Substitutions in a minibinder designed against a YolD-like protein

The target was a YolD-like protein from Paenibacillus, with the sequence: MWHSRFILPEHRESMLRQEKENRRKKLPVLDEQEKEDIGQKLAMSLKLGREVTIRIFGEFEDRTLTGIVTQMDQQTRQAKISIDLDDWERVPFSLILGVDEG

The starting design was a helical minibinder of 86 residues: SAWALIRRIIDAYGRNRDVIDSLIAQGNEAVEEAEAEFLALLEEFLRRNPEPRDGVSPEDERLAQRVSDAFTPLLLAPFGHFLNHQ

Modelled complex:
Amino acid sequence: MWHSRFILPEHRESMLRQEKENRRKKLPVLDEQEKEDIGQKLAMSLKLGREVTIRIFGEFEDRTLTGIVTQMDQQTRQAKISIDLDDWERVPFSLILGVDEG
Amino acid sequence: SAWALIRRIIDAYGRNRDVIDSLIAQGNEAVEEAEAEFLALLEEFLRRNPEPRDGVSPEDERLAQRVSDAFTPLLLAPFGHFLNHQ
Repeated sequence: MWHSRFILPEHRESMLRQEKENRRKKLPVLDEQEKEDIGQKLAMSLKLGREVTIRIFGEFEDRTLTGIVTQMDQQTRQAKISIDLDDWERVPFSLILGVDEG
Repeated sequence: SAWALIRRIIDAYGRNRDVIDSLIAQGNEAVEEAEAEFLALLEEFLRRNPEPRDGVSPEDERLAQRVSDAFTPLLLAPFGHFLNHQ
């Protein structure tokens, strides 16, 4: 029997998994003003070809993406963001937390 | 340029036309009125500018801006519906 001062590898791994699960985030609820602001800034980027920085939800860490909105696709519910000449990413509208123009 | 703006708007309208038509078929009068205004302004711009050019008159730049302003409600009408909301 191990002394209480030793932590078995499987017990340490279980504690680390539980701590990770405790840090799992839920998608925030956006109010109507926040949703309107996001929509207007995405539309402005699409219409004017101006760069924006988009905050995207992640369960453990949010990320940002900087580029120009080239599509707002209502059927697939995604925005297409051009980052570079041949570099682009599609972002679901539901994961967008905010948009900065500057 | 005005034509760069108009091209982006035409492309966005075409990509989202089925959703816009669906909202109108469901009785959304605000979307129907917005589409009618948008199309009237776009047709006027295209009538005055039948071929793409690098520059247009200041009057036609203002018309292109009016097209853009009329388009935005169509683009955003379904947007709030798709944002995740817990």

The site combined nonpolar target residues (Ile38, Leu42, Ala43, Leu46, Met72 and Phe93) with polar ones, notably Lys47, Gln74 and Arg77. The binder met it with helices 1 and 3. All structures and effects on binding were computed, so they are presumably reasonable estimates rather than measurements. Substitutions were made only in the binder, and each mutant was compared with the parent, meaning the best design up to that point.

(1) Judged against the parent, A12F/T72Y was predicted to confer greatly diminished binding. Ala12 in helix 1 had rested against target Leu46, and Thr72 in helix 3 had hydrogen-bonded to target Lys47. The mutant could not be placed reliably on the target. Aromatic rings may have crowded spaces suited to small side chains, although neither substitution was tested alone.

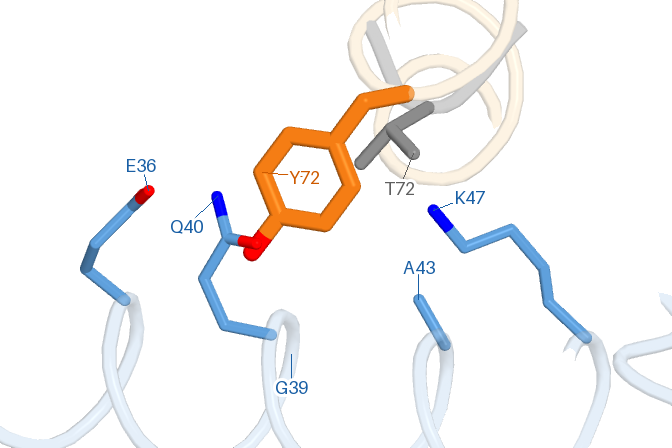
T72Y overlaid on the parent's pose near target Gln40, Ala43 and Lys47, with the old side chain gray, the new one orange and target residues blue. Throughout, dashed lines are the polar contacts of just the one model drawn; the text goes by what most predictions agree on, which may be fewer bonds.

(2) In this model, R53Q/G55E appeared to leave the binder far better at binding the target. Neither loop position made a lasting target contact before or after, so contacts did not explain the gain. Both substitutions were carried forward.

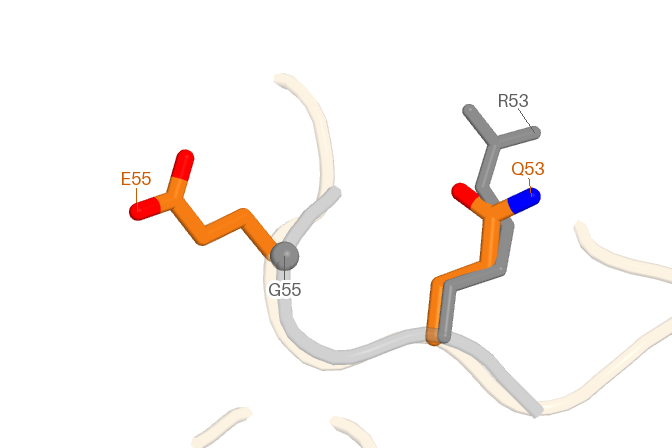
R53Q/G55E, with no target residue close enough to draw.

(3) With F71I/L75V, the binder was predicted to grip the target far worse. In helix 3, Phe71 had only grazed target Lys47, whereas Leu75 had lain against target Ala43 and Met72. No dependable complex emerged. Valine may have been too short for that surface, and both new side chains are beta-branched, which tends to disfavor a helix.

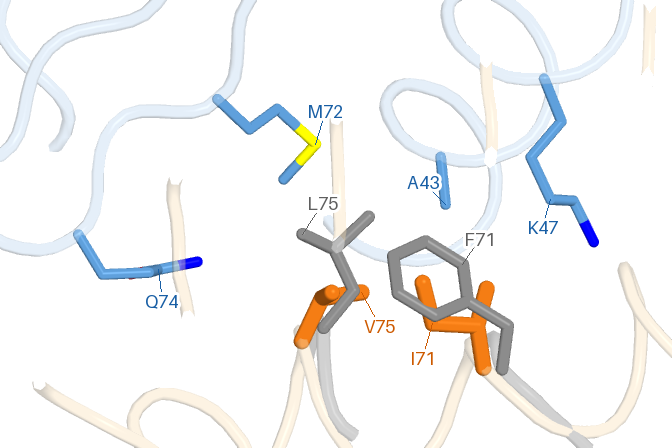
F71I/L75V overlaid on the parent's pose near target Ala43, Lys47 and Met72.

(4) Relative to the parent, R8S/V19T conferred much weaker predicted binding. Ser8 kept the hydrogen bond to the target Lys47 backbone but lacked arginine's packing against that residue. Thr19 bonded to the target Met72 backbone and gave up valine's contact with target Gln75, while binder Asn16 lost its bond to target Gln74. New polar contacts apparently did not repay these losses.

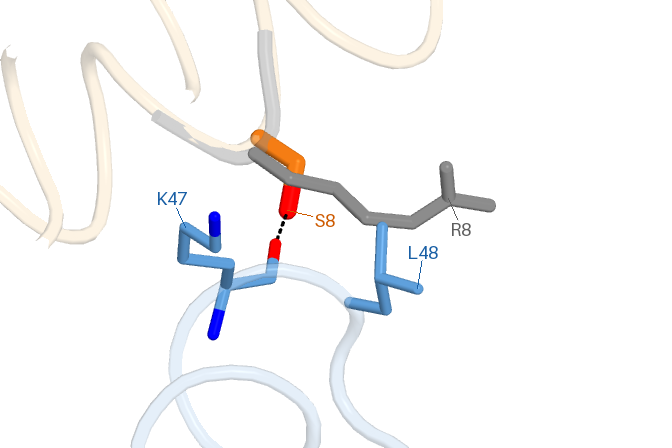
R8S beside target Lys47 and Leu48, with the parent overlaid on the mutant's pose.

(5) As modelled, L5E left the binder better at binding. Leu5 in helix 1 had touched target Lys47; Glu5 kept that contact and added target Leu48, while binder Arg8 reached target Gly49. A negative charge near the lysine may have helped, although no salt bridge was seen. This mutant became the parent.

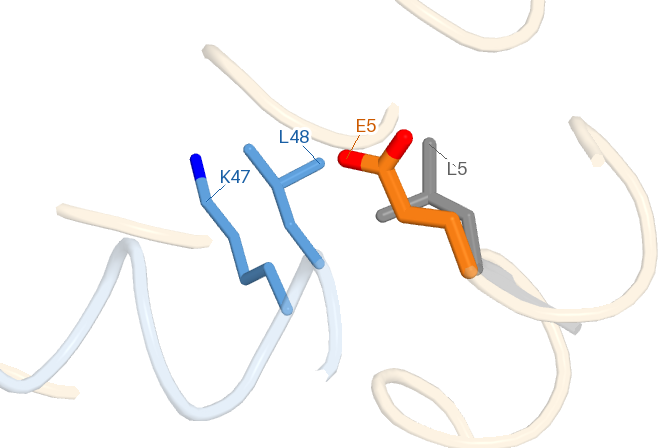
L5E beside target Lys47 and Leu48.

(6) With V19Y/F79W/H85L, the predicted grip was weaker. Tyr19 retained target Gln74 and Gln75, and Leu85 lost histidine's marginal contacts. Trp79 kept phenylalanine's partners, including target Ile38, Leu42, Met72 and Phe93, and added a hydrogen bond to the target Lys35 backbone. These largely preserved contacts did not account for the decline.

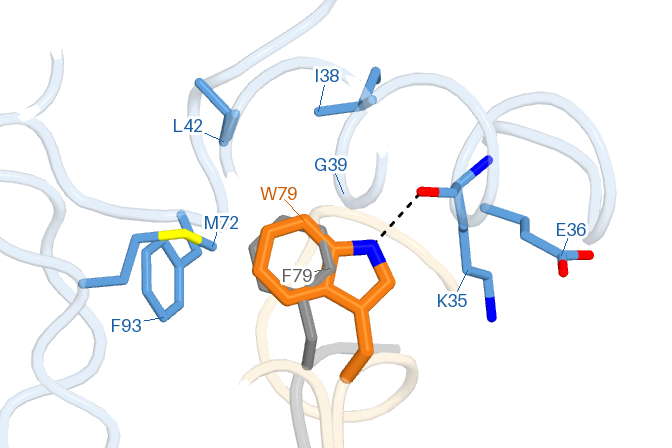
F79W among target Lys35, Ile38, Leu42, Met72 and Phe93.

(7) Compared with the parent, E29R was predicted to diminish binding sharply. Neither side chain at this helix 2 position engaged the target steadily, leaving no explanation at the interface. The charge reversal might have disturbed the binder's own electrostatics.

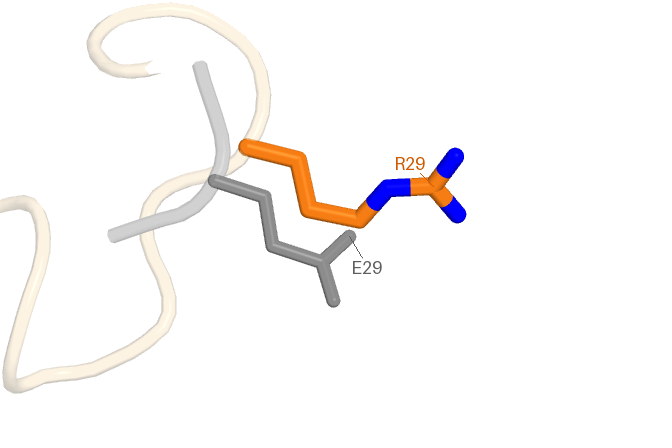
E29R, with no target residue near enough to appear.

(8) In the model, S68D/F79Q/F82W appeared to make the binder far worse at binding, and its position became uncertain. Ser68 had hydrogen-bonded to target Lys47, Phe79 had covered the nonpolar patch, and Phe82 had met target Gln74, Arg77 and Phe93. Putting polar glutamine on that patch was one plausible cost among three simultaneous changes.

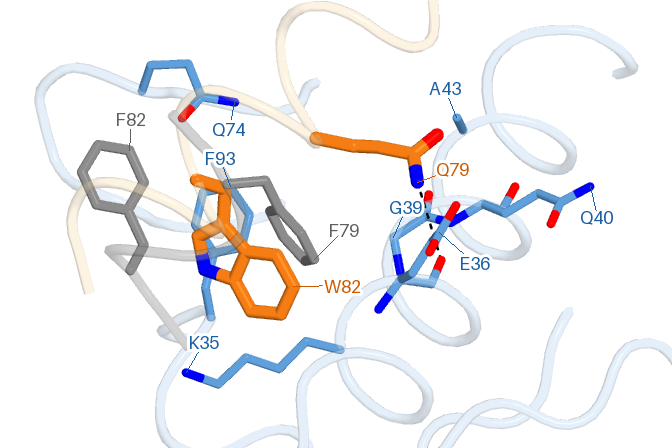
F79Q/F82W near target Gly39, Ala43, Gln74 and Phe93.

(9) With S68T/F79E, the binder was expected to hold the target far more weakly, and no trustworthy pose was found. Threonine preserved a hydroxyl where Ser68 had bonded to target Lys47. Glutamate was the more drastic change, since burying a charge against target Ile38, Leu42 and Phe93 would probably be costly.

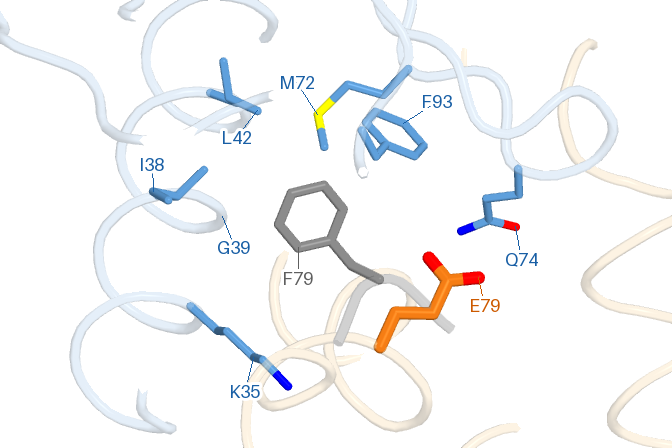
F79E overlaid on the parent's pose among target Ile38, Leu42, Met72 and Phe93.

(10) Judged against the parent, R8H/L75F/L83V conferred far poorer predicted binding. Arg8 had contacted target Lys47 and Gly49, Leu75 target Ala43 and Met72, and Leu83 target Lys35 and Phe93. The mutant had no well-defined placement. Both helix 3 replacements remained hydrophobic, so altered shape there, the loss of arginine, or both could have been responsible.

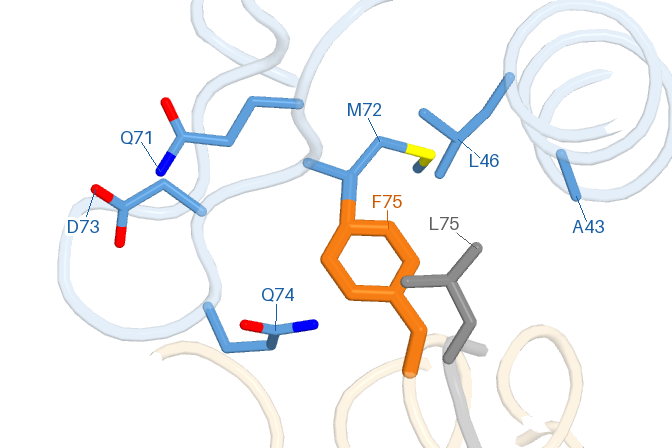
L75F near target Ala43, Leu46, Met72 and Gln74.

(11) In this model, V19L/F82W left the binder much worse at binding. Leu19 touched target Gln74 but no longer Gln75. Trp82 retained target Gln74, Arg77 and Phe93, but lost the backbone-to-backbone hydrogen bond with target Ser94. Binder Asn16 and Leu74 each lost a contact with target Gln74, suggesting that the larger side chains disturbed the surrounding fit.

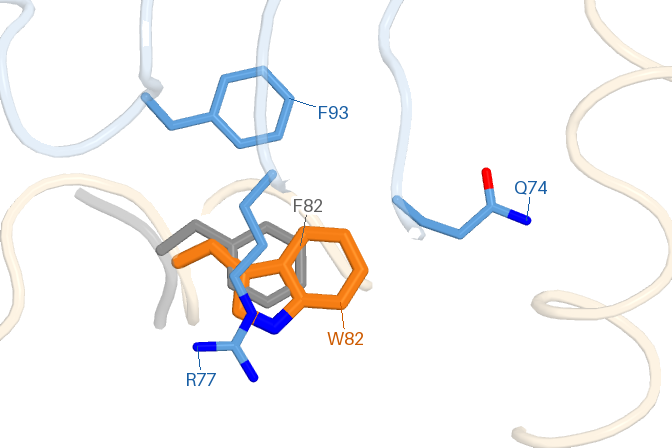
F82W beside target Gln74, Arg77 and Phe93.

(12) With L76E/F82Y/H85F, the computed grip was far weaker. Glu76 kept target Gln40 but lost leucine's contact with target Gly39. Tyr82 preserved the ring's packing without the bond to target Ser94, while the Phe85 backbone gained a bond to target Arg77. The binder shifted, and Glu5 parted from target Lys47 and Leu48. No single cause could be isolated.

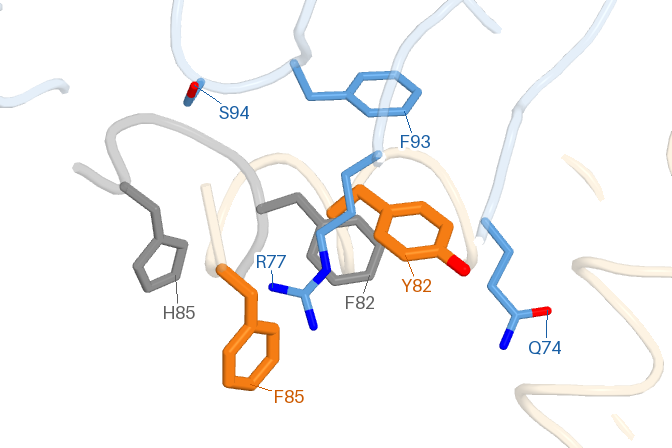
F82Y/H85F near target Gln74, Arg77, Phe93 and Ser94.

(13) Against the parent, E5L/P78V/H85N conferred essentially no change in predicted binding. Leu5 only brushed target Lys47 and Leu48, Val78 exchanged proline's contact with target Gln74 for a faint one with target Met72, and the Asn85 backbone bonded to target Arg77. In a shifted pose, binder Leu75 and Phe79 gained target Leu46, while binder Asn16 lost two hydrogen bonds. Gains and losses may have cancelled, and the parent was retained.

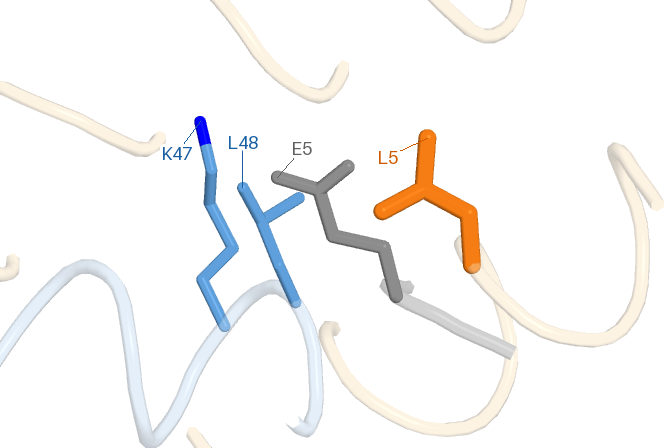
E5L beside target Lys47 and Leu48.

(14) As modelled, R8W/S68W/F82Y left the binder far less able to bind, with no reliable bound arrangement. Arg8 and Ser68 had both hydrogen-bonded to target Lys47, and two bulky indoles may have been unable to fit around it. Tyr82 also added a hydroxyl to the ring that had adjoined target Phe93.

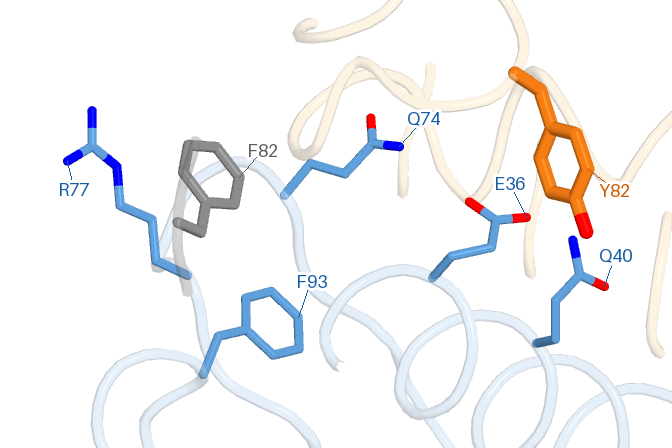
F82Y overlaid on the parent's pose near target Gln74, Arg77 and Phe93.

(15) With D11H/F71E/F82T, the binder was predicted to grip far worse. His11, like the aspartate before it, scarcely reached the target. Glu71 turned a glancing contact with target Lys47 into a salt bridge, but Thr82 lost target Gln74 and Ser94, and the positive charge of binder Arg8 came close to that lysine. The salt bridge apparently could not offset the other changes.

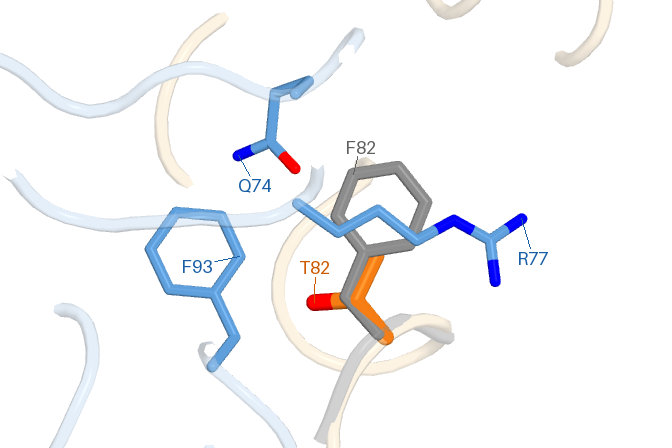
F82T beside target Gln74, Arg77 and Phe93.

(16) Relative to the parent, R8W conferred greatly reduced predicted binding. Arg8 had bonded to the target Lys47 backbone and lain along target Lys47 and Gly49. Tryptophan here was enough by itself to leave the pose unresolved. Together with the serine and histidine mutants, this suggested a preference for a long, flexible hydrogen-bond donor.

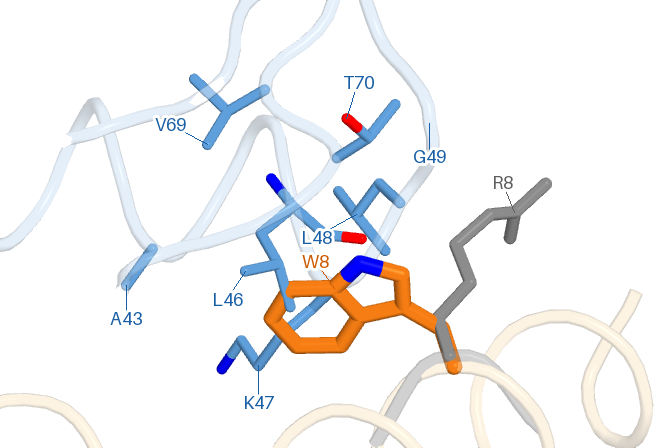
R8W overlaid on the parent's pose near target Leu46, Lys47 and Gly49.

(17) In the model, L75R appeared to leave the binder far worse at binding, and no credible complex was obtained. Leu75 had sat against target Ala43 and Met72, whose side chains offer a charge no partner. The valine and phenylalanine mutants, though they carried other changes, were consistent with a need for leucine's shape as well as its hydrophobicity.

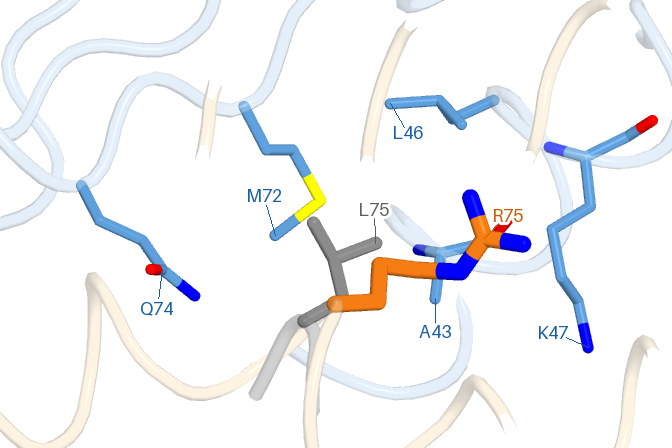
L75R overlaid on the parent's pose near target Ala43, Leu46, Lys47 and Met72.

(18) With P58E/R66E/P78V, the binder was predicted to grip the target better. Positions 58 and 66 made no steady target contact before or after, while Val78 packed against target Met72 in place of proline's contact with target Gln74. The binder shifted: its Arg15 and Asn16 gained hydrogen bonds to the target Thr70 backbone, and Glu5 lost its contacts. Removing two prolines may have steadied helix 3, but P78V had also appeared in neutral mutant 13 and could not be credited alone. All three substitutions were kept.

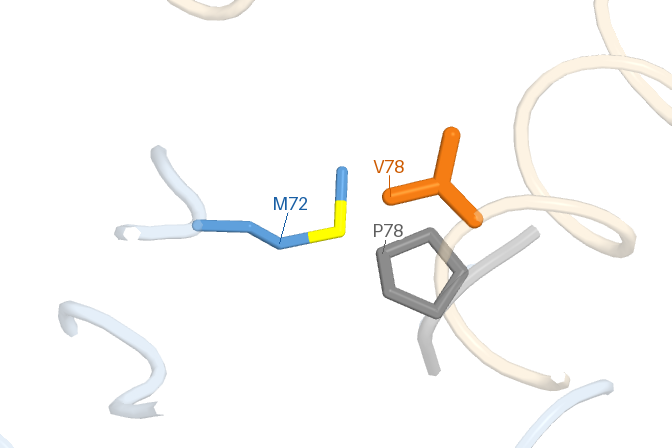
P78V beside target Met72, with the parent overlaid on the mutant's pose.

The best design carried L5E/R53Q/G55E/P58E/R66E/P78V and was predicted to bind far better than the starting design, through a confidently modelled interface. Its sequence was: SAWAEIRRIIDAYGRNRDVIDSLIAQGNEAVEEAEAEFLALLEEFLRRNPEPQDEVSEEDERLAQEVSDAFTPLLLAVFGHFLNHQ

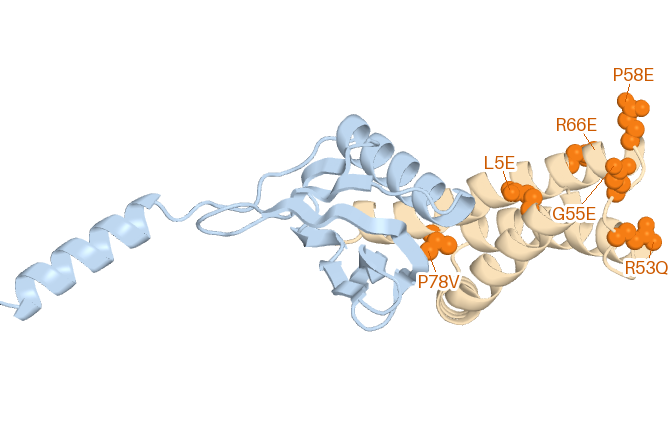
The final complex, with the target pale blue, the binder pale orange and side chains differing from the start as orange spheres.

Overall, the predictions favored a hydrophobic face on binder helix 3. Leu75 lay against target Ala43 and Leu46, Val78 against target Met72, and Phe79 across target Leu42, Leu46, Met72 and Phe93. Binder Phe82 met target Gln74, Arg77 and Phe93, with binder Leu76 and Leu83 completing the face. Around it, the small hydroxyl side chains of binder Ser68 and Thr72 bonded to target Lys47, while binder Arg15 and Asn16 bonded to the backbone of the target strand spanning Thr70 to Met72.

The predictions also favored keeping binder Arg8 and Val19. Every accepted mutant made the binder more negative, often away from the interface, although acidic substitutions at binder positions 68, 71, 76 and 79 appeared only in much poorer mutants. The clearest changes to avoid were R8W, E29R and L75R, each unfavorable alone. Combined mutants further argued against bulky rings at binder positions 12, 68 and 72, and against replacing Phe79 or Phe82, even with another aromatic residue.